# Shaping a nanobody against a HicB-like antitoxin

The surface this nanobody covers is mostly a helical stretch of a bacterial HicB-like antitoxin domain-containing protein. Glutamates run along it, interspersed with leucine, tyrosine and small side chains, and a strand and the amino-terminal segment lie nearby.

Target sequence: MENSSKKLYNYTVLLEKEQDGGYHAFCPVLKGCHSQGDTFEEAVENITEAIELYLESLMADHQPIPKEDLIVKPLTIIV

Starting nanobody: QVQLQESGGGLVQAGGSLRLSCAASGNLDGIRSFGWYRQAPGKEREFVAGIGSRTTLYADSVKGRFTISRDNAKNTVYLQMNSLKPEDTAVYYCAAFDPELVDLYWGQGTQVTVSS

The two are predicted to dock like this:
């Protein structure tokens, strides 16, 4: 049963494999929003909670919620 | 209904430390995250630190100096403030976020004064 005061927010996250195992995750649109996890799934769960905390802080400070205007384009470069 | 009671504020010299506590009571079902906010005289309230079940978040101005933590058995949230500066002077508020309501419960605040 959905609460009528809930809102949906969509953000892109990027994950990087770390040298000693695990993943670092971050949300490019939300400056400073980073997280880590031992597995891909854990890193996704952790960055999800970090985004929630970030948005909660913006709401509490009456700041606008950033809209994602991000394009991710992989490029193949031959050298 | 959630009730939050801050304690631990006071007067401290620059470079000193304080530890704030926030005791949470009432119906805590669904409350997964807490935060500390502060309001200096003549300024808008600003975010200081937040804590969820797995993660923490800090304002840039306090990173490396402040640490948020929680003790779920005591329903208490802490803010350890080290290397205090006069610009940290403010009333510090504890907040709890209810994601079902997209709303915050606030404590009454505790004064922190950092003298030079």
């Amino acid at each position: 049963m959905e609460n009528s005061s809930k809102k949906l927010y969509n953000y892109t996250v990027l994950l990087e494999k770390e040298q000693d195992g695990g993943y670092h995750a971050f949300c490019p649109v939300l400056k400073g929003c980073h997280s880590q996890g031992d597995t891909f799934e854990e890193a996704v769960e952790n960055i999800t909670e970090a985004i929630e905390l970030y948005l909660e802080s913006l709401m509490a400070d009456h700041q606008p919620i950033p809209k994602e205007d991000l394009i991710v384009k992989p490029l193949t470069i031959i050298v | 209904q959630v009730q939050l009671q801050e304690s631990g504020g006071g007067l401290v010299q620059a470079g000193g430390s304080l530890r704030l506590s926030c005791a949470a009571s009432g119906n805590l079902d669904g409350i997964r995250s807490f935060g500390w906010y502060r309001q200096a005289p003549g300024k808008e309230r600003e975010f200081v630190a937040g804590i969820g079940s797995r993660t923490t978040l800090y304002a840039d101005s306090v990173k490396g100096r402040f640490t948020i933590s929680r003790d779920n058995a005591k329903n208490t949230v802490y803010l350890q403030m080290n290397s205090l500066k006069p610009e940290d002077t403010a009333v510090y508020y504890c907040a709890a976020f209810d994601p079902e309501l997209v709303d915050l419960y606030w404590g009454q605040g505790t004064q922190v004064t950092v003298s030079s």

All structures here are computed, and each outcome is a model's estimate of the interface, with nothing measured. Residues are numbered sequentially along each chain, without an antibody numbering scheme. Every change is in the binder, and each candidate is compared with the template, the best design up to that point.

## F97Y

The predicted outcome of F97Y is a gain in binding. The starting nanobody has no reliable placement on the target, whereas this candidate docks with Y97, in CDR3, against target E56. A hydroxyl may suit that polar neighborhood, though without an earlier pose the reason is uncertain. This becomes the template.

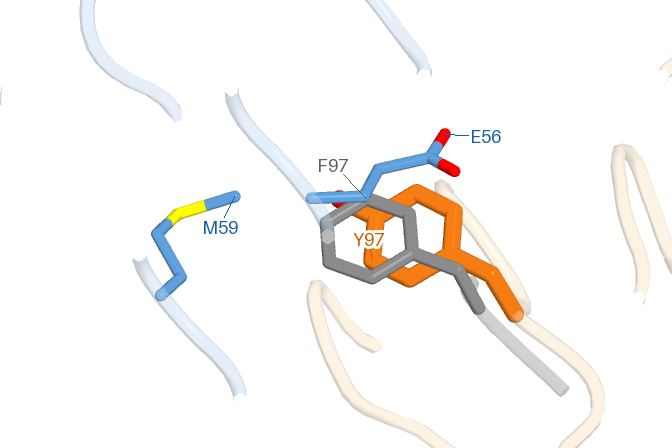
F97Y with target E56 and M59, showing the old side chain in gray, the new one in orange and target residues in blue. Here and below, any dashes link polar atoms that lie close in one sampled model; some don't hold up in repeat predictions, and the text doesn't count them.

## S53E, T55V and Y97F

Against the template, S53E, T55V and Y97F are predicted to make a poorer binder. In CDR2, E53 replaces a hydrogen bond to target E49 with a nearby like charge, and V55 trades its own side-chain bond to E49 for contact with target A50 and L53. F97 still meets target E56 and adds M59, but binder R32 loses its salt bridge to E56. Repulsion is a plausible cost, though no change is isolated. The template stays.

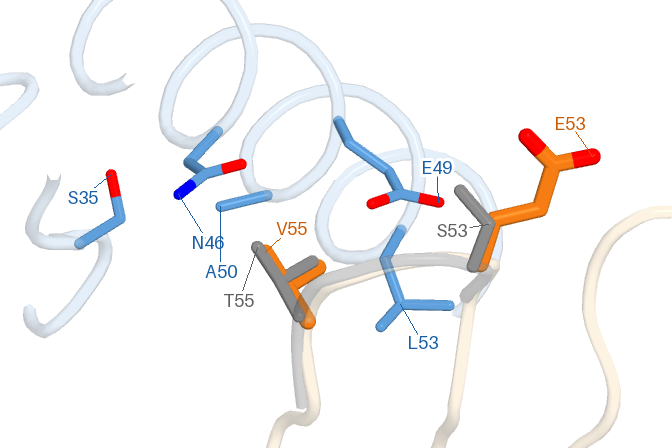
T55V and S53E with target S35, N46, E49, A50 and L53.

## P99Q, E100T and L101W

Together, P99Q, E100T and L101W likely lose on binding. In CDR3, Q99 gains hydrogen bonds to target K6 and E56, and W101 swaps a backbone bond to target S4 for contact with N3. T100 gives up the salt bridge to K6, while binder R32 loses its bridges to target E52 and E56. The lost charge pairs may outweigh the new bonds, and the set is dropped.

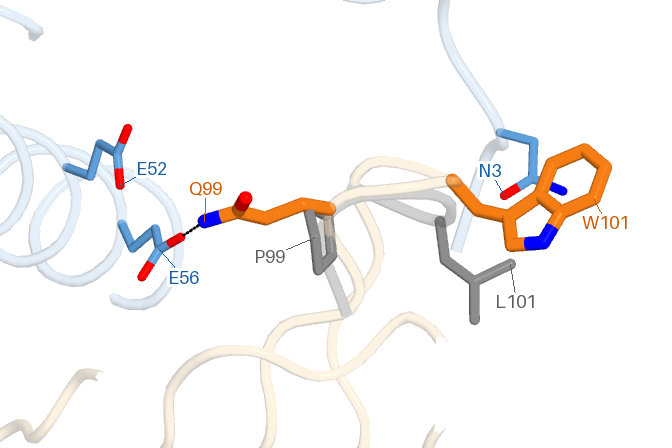
P99Q and L101W with target N3, E52 and E56.

## L57V

For L57V, the computed call is strongly unfavorable. Binder L57, in CDR2, rests on target L53 and Y54, a hydrophobic patch amid the acids. With valine, the model cannot place the nanobody reliably, perhaps because the shorter, branched side chain falls short of that patch. Leucine stays.

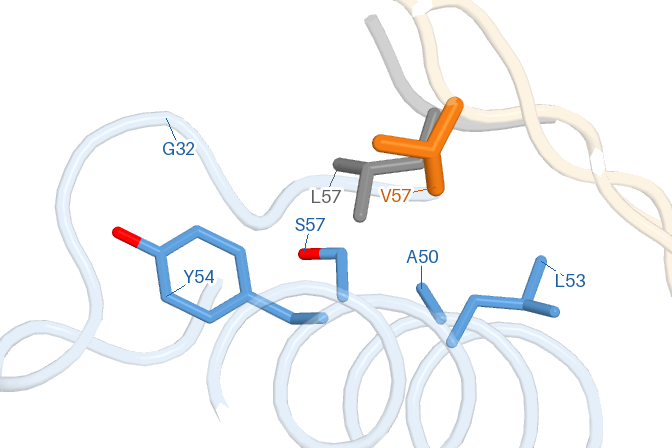
L57V with target A50, L53, Y54 and S57.

## L57G

When L57G is introduced, the modelled complex is much weaker. Glycine removes the side chain that covered target L53 and Y54, and again no convincing arrangement emerges. With the valine result, this suggests that leucine's reach matters, so it is retained.

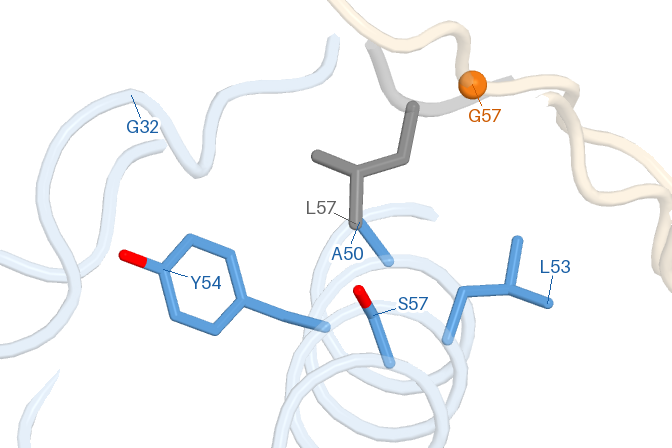
L57G with target A50, L53, Y54 and S57.

## S33Q

The sequence containing S33Q is expected to bind far more loosely. Binder S33, in CDR1, hydrogen-bonds to target E56. Glutamine can also donate a hydrogen bond, yet the docking becomes uncertain, so its extra length probably does not fit. The template keeps serine.

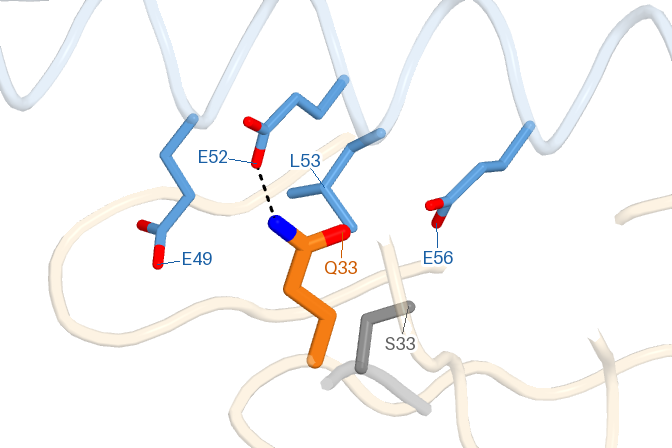
S33Q with target E52, L53 and E56.

## S33G, L57D and Y97F

The predicted outcome of S33G, L57D and Y97F is a large loss of binding, and the model finds no dependable pose. G33 cannot make serine's bond to target E56, D57 would put a charge against target L53 and Y54, and F97 sheds its hydroxyl. Any of these could contribute, and none is kept.

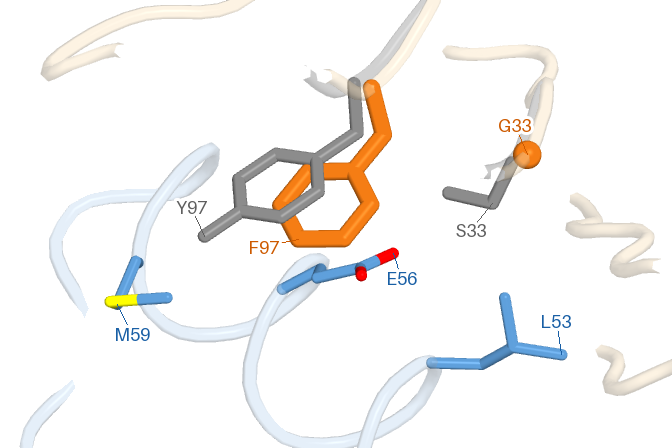
Y97F and S33G, laid onto the template's pose, with target L53, E56 and M59.

## L104H

L104H is predicted to make the nanobody a better binder. Leucine at this CDR3 position contacts target A60, and histidine keeps that contact while reaching target E56. Binder R54 also gains a salt bridge to target E45. A polar ring plausibly suits this border between a small hydrophobic residue and an acid. The candidate becomes the template.

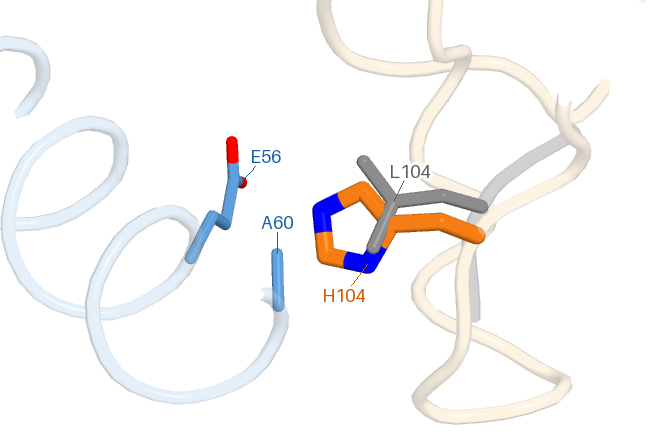
L104H with target E56 and A60.

## Y97W

Against the new template, Y97W likely loses heavily on binding. Binder Y97 lies against target E56 and M59, and with tryptophan the nanobody no longer settles into a credible position. The larger ring system may be too bulky, or may miss tyrosine's hydroxyl. Tyrosine remains.

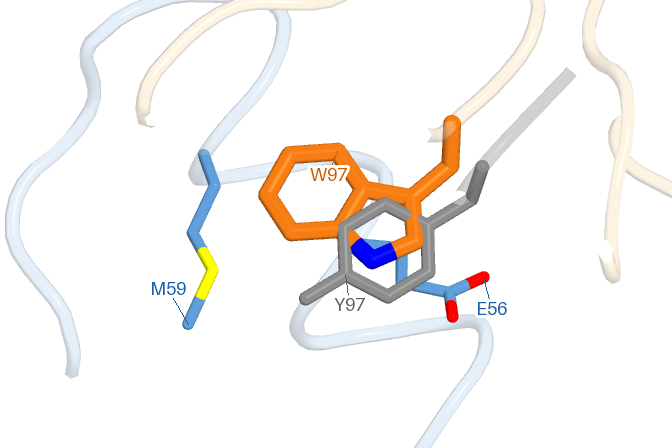
Y97W with target E56 and M59.

## R32Y, I51F and S53Y

For R32Y, I51F and S53Y together, the computed call is strongly unfavorable. In CDR1, Y32 abandons arginine's salt bridges to target E52 and E56. In CDR2, F51 only grazes target L53, as isoleucine did, and Y53 keeps the backbone bond to target E49 but loses the side-chain one. The added aromatic bulk buys no new contact, though blame cannot be apportioned. The template stands.

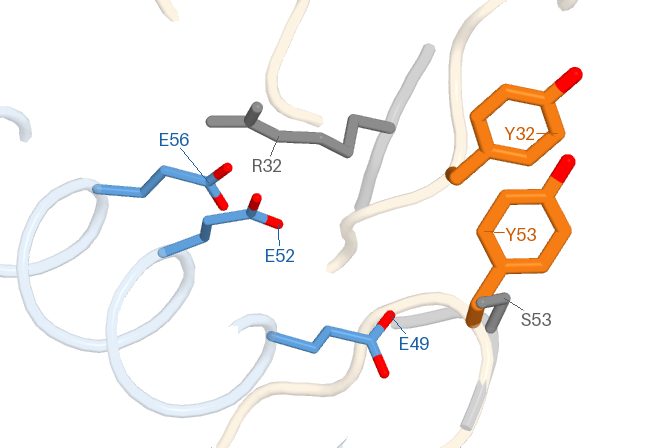
R32Y and S53Y with target E49, E52 and E56.

## R32N

With R32N, the modelled complex is essentially no different in strength. Asparagine makes no lasting contact, so the bridges to target E52 and E56 disappear, while binder H104 gains a hydrogen bond to the E56 backbone. Those bridges seem dispensable here, which cautions against blaming the earlier losses on them alone. R32 is retained.

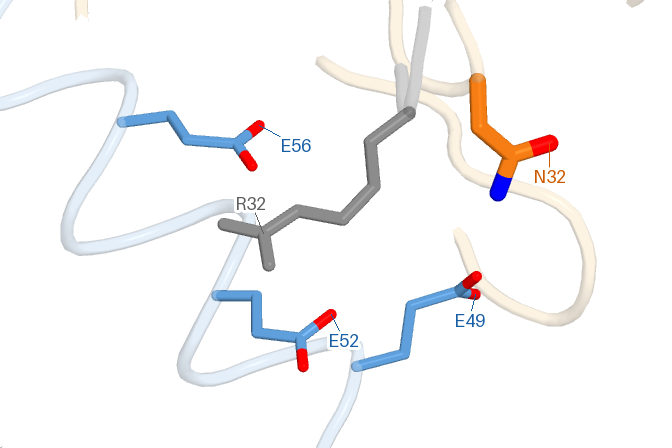
R32N with target E49, E52 and E56.

## S33Y

The sequence containing S33Y is expected to bind much more loosely. Serine's bond to target E56 gives way to a complex that the model cannot resolve with confidence. Tyrosine offers a hydroxyl too, but much farther from the backbone, so as with glutamine the likely problem is space. Serine stays.

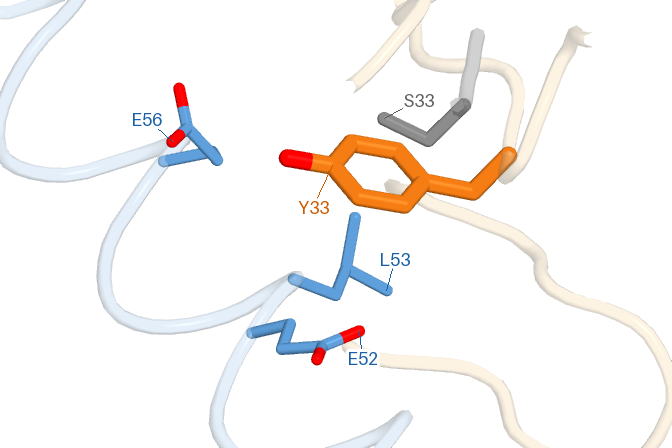
S33Y with target E52, L53 and E56.

## T56F

The predicted outcome of T56F is no real change in binding. Both side chains merely brush target L53, although binder R54 loses some packing against target E45. This CDR2 position appears peripheral enough to tolerate a ring without profiting from it. The change is not adopted.

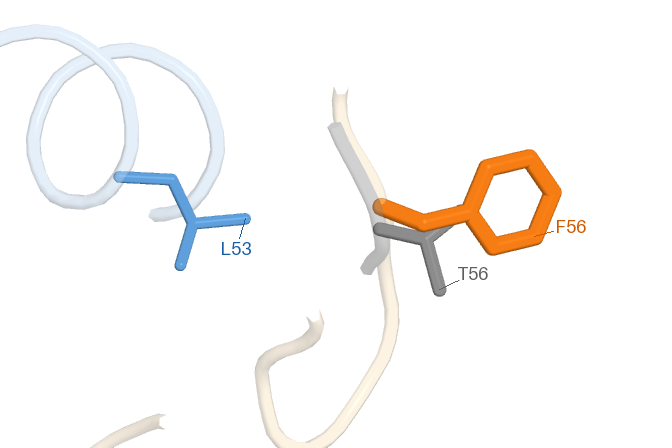
T56F with target L53.

## S53R, T55A and Y58I

Together, S53R, T55A and Y58I are predicted to give a better binder. R53 turns serine's hydrogen bond to target E49 into a salt bridge. A55 loses threonine's side-chain bond but sits against target N46 and E49, and both positions keep their backbone bonds to E49. Position 58 stays off the target. Charge complementarity and a compact CDR2 may both help, but the credit belongs to the set, which enters the template.

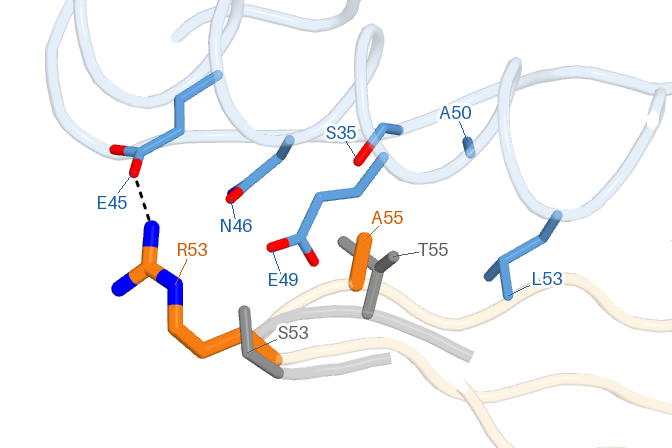
T55A and S53R with target E45, N46, E49 and A50.

## H104N

H104N likely loses on binding. Histidine spans target E56 and A60, whereas asparagine only skims A60, and binder V102 loses contact with target S5. Since leucine also misses E56, the ring's reach seems to matter beyond polarity alone. Histidine is kept.

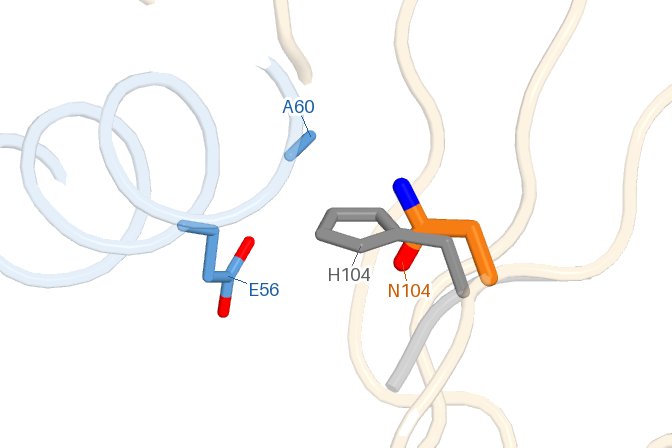
H104N with target E56 and A60.

## V102I

For V102I, the computed call is neutral. Valine in CDR3 touches target S5, and isoleucine extends that contact to K6. A little more hydrophobic surface against this polar terminal segment apparently adds little, and valine stays.

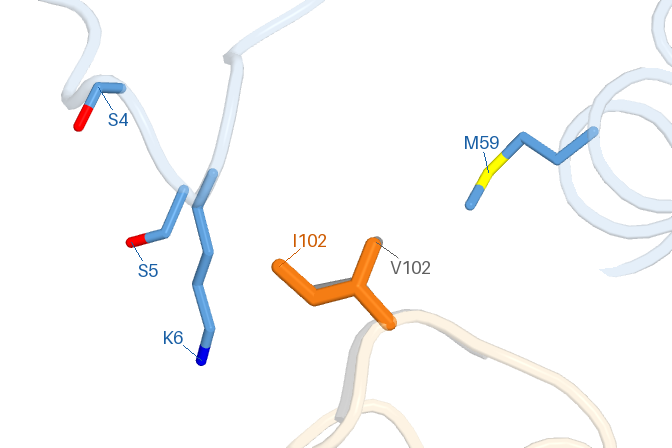
V102I with target S4, S5, K6 and M59.

## R53I

When R53I is introduced, the modelled complex is about as tight as before. Isoleucine forfeits the salt bridge to target E49 but preserves the backbone bond, and binder R32 loses its bridge to target E56. The positive charge at 53 thus looks optional, and is unlikely to explain the earlier CDR2 gain by itself. The template keeps arginine.

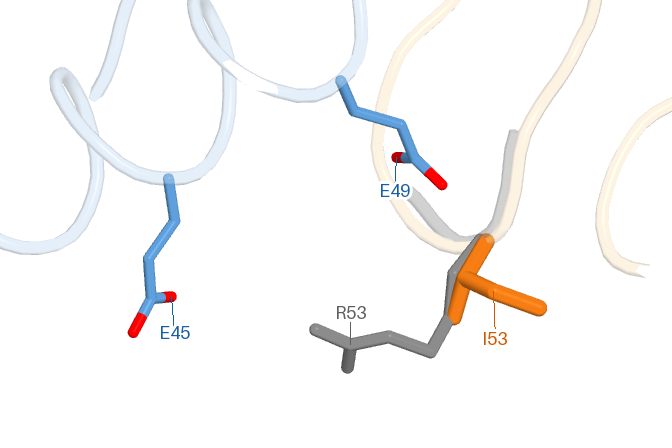
R53I with target E45 and E49.

## A55Y

The sequence containing A55Y is expected to bind far more loosely. Tyrosine keeps alanine's contacts with target N46 and E49, adds S35 and A50, and hydrogen-bonds to the target H34 backbone. These contacts do not explain the loss, though a large ring might strain the fit between helix and strand. Alanine stays.

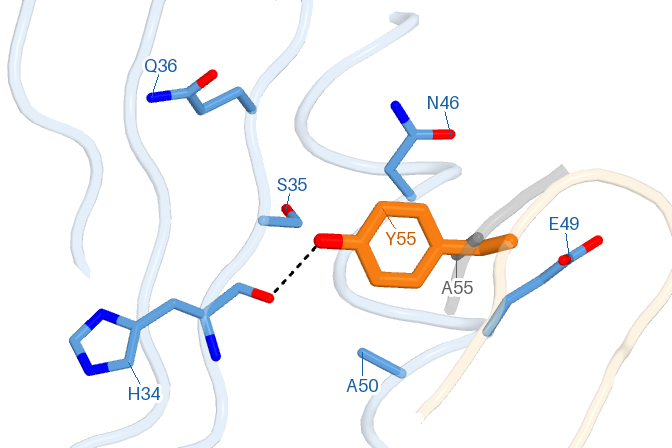
A55Y with target H34, S35, N46, E49 and A50.

## The resulting design

The best design carries S53R, T55A, Y58I, F97Y and L104H. It is predicted to bind far better than the start, with a confidently modelled interface.

Final sequence: QVQLQESGGGLVQAGGSLRLSCAASGNLDGIRSFGWYRQAPGKEREFVAGIGRRATLIADSVKGRFTISRDNAKNTVYLQMNSLKPEDTAVYYCAAYDPELVDHYWGQGTQVTVSS

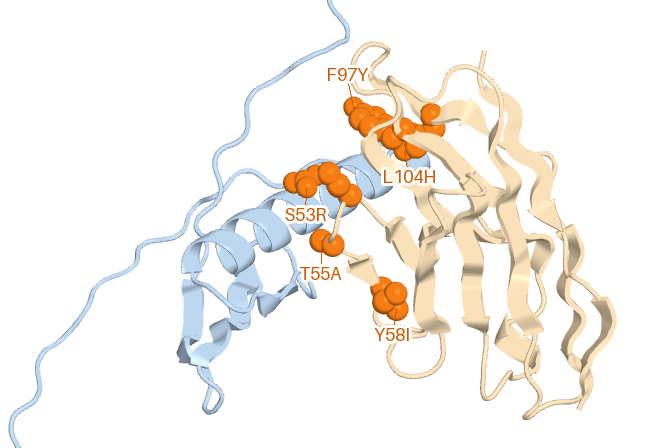
The whole final complex, with the target in pale blue, the binder in pale orange and side chains that differ from the start as orange spheres.

## What this target wants

The predictions favor a binder that fits the helix closely: leucine at 57 over target L53 and Y54, a small hydrogen-bonding serine at 33 facing E56, tyrosine at 97 against E56 and M59, and histidine at 104 spanning E56 and A60. In CDR2, the backbone of binder residues 53 to 55 holds target E49, with a compact side chain preferred at 55.

The modelled interface also includes binder framework residues Y37, R45, F47 and W106 around target S57, A60 and D61, although none was varied. Binder R32, R53 and R54 complement the target's glutamates, and binder E100 pairs with target K6, but R32 and R53 can each be replaced with little predicted cost.

The predictions argue against shortening 57, enlarging 33 or 97, and placing a large ring at 55. More tentatively, they discourage an acid facing target E49. Extra contacts or salt bridges alone are a poor guide, and the predictions favor side chains of the right size and reach at the closely fitted positions.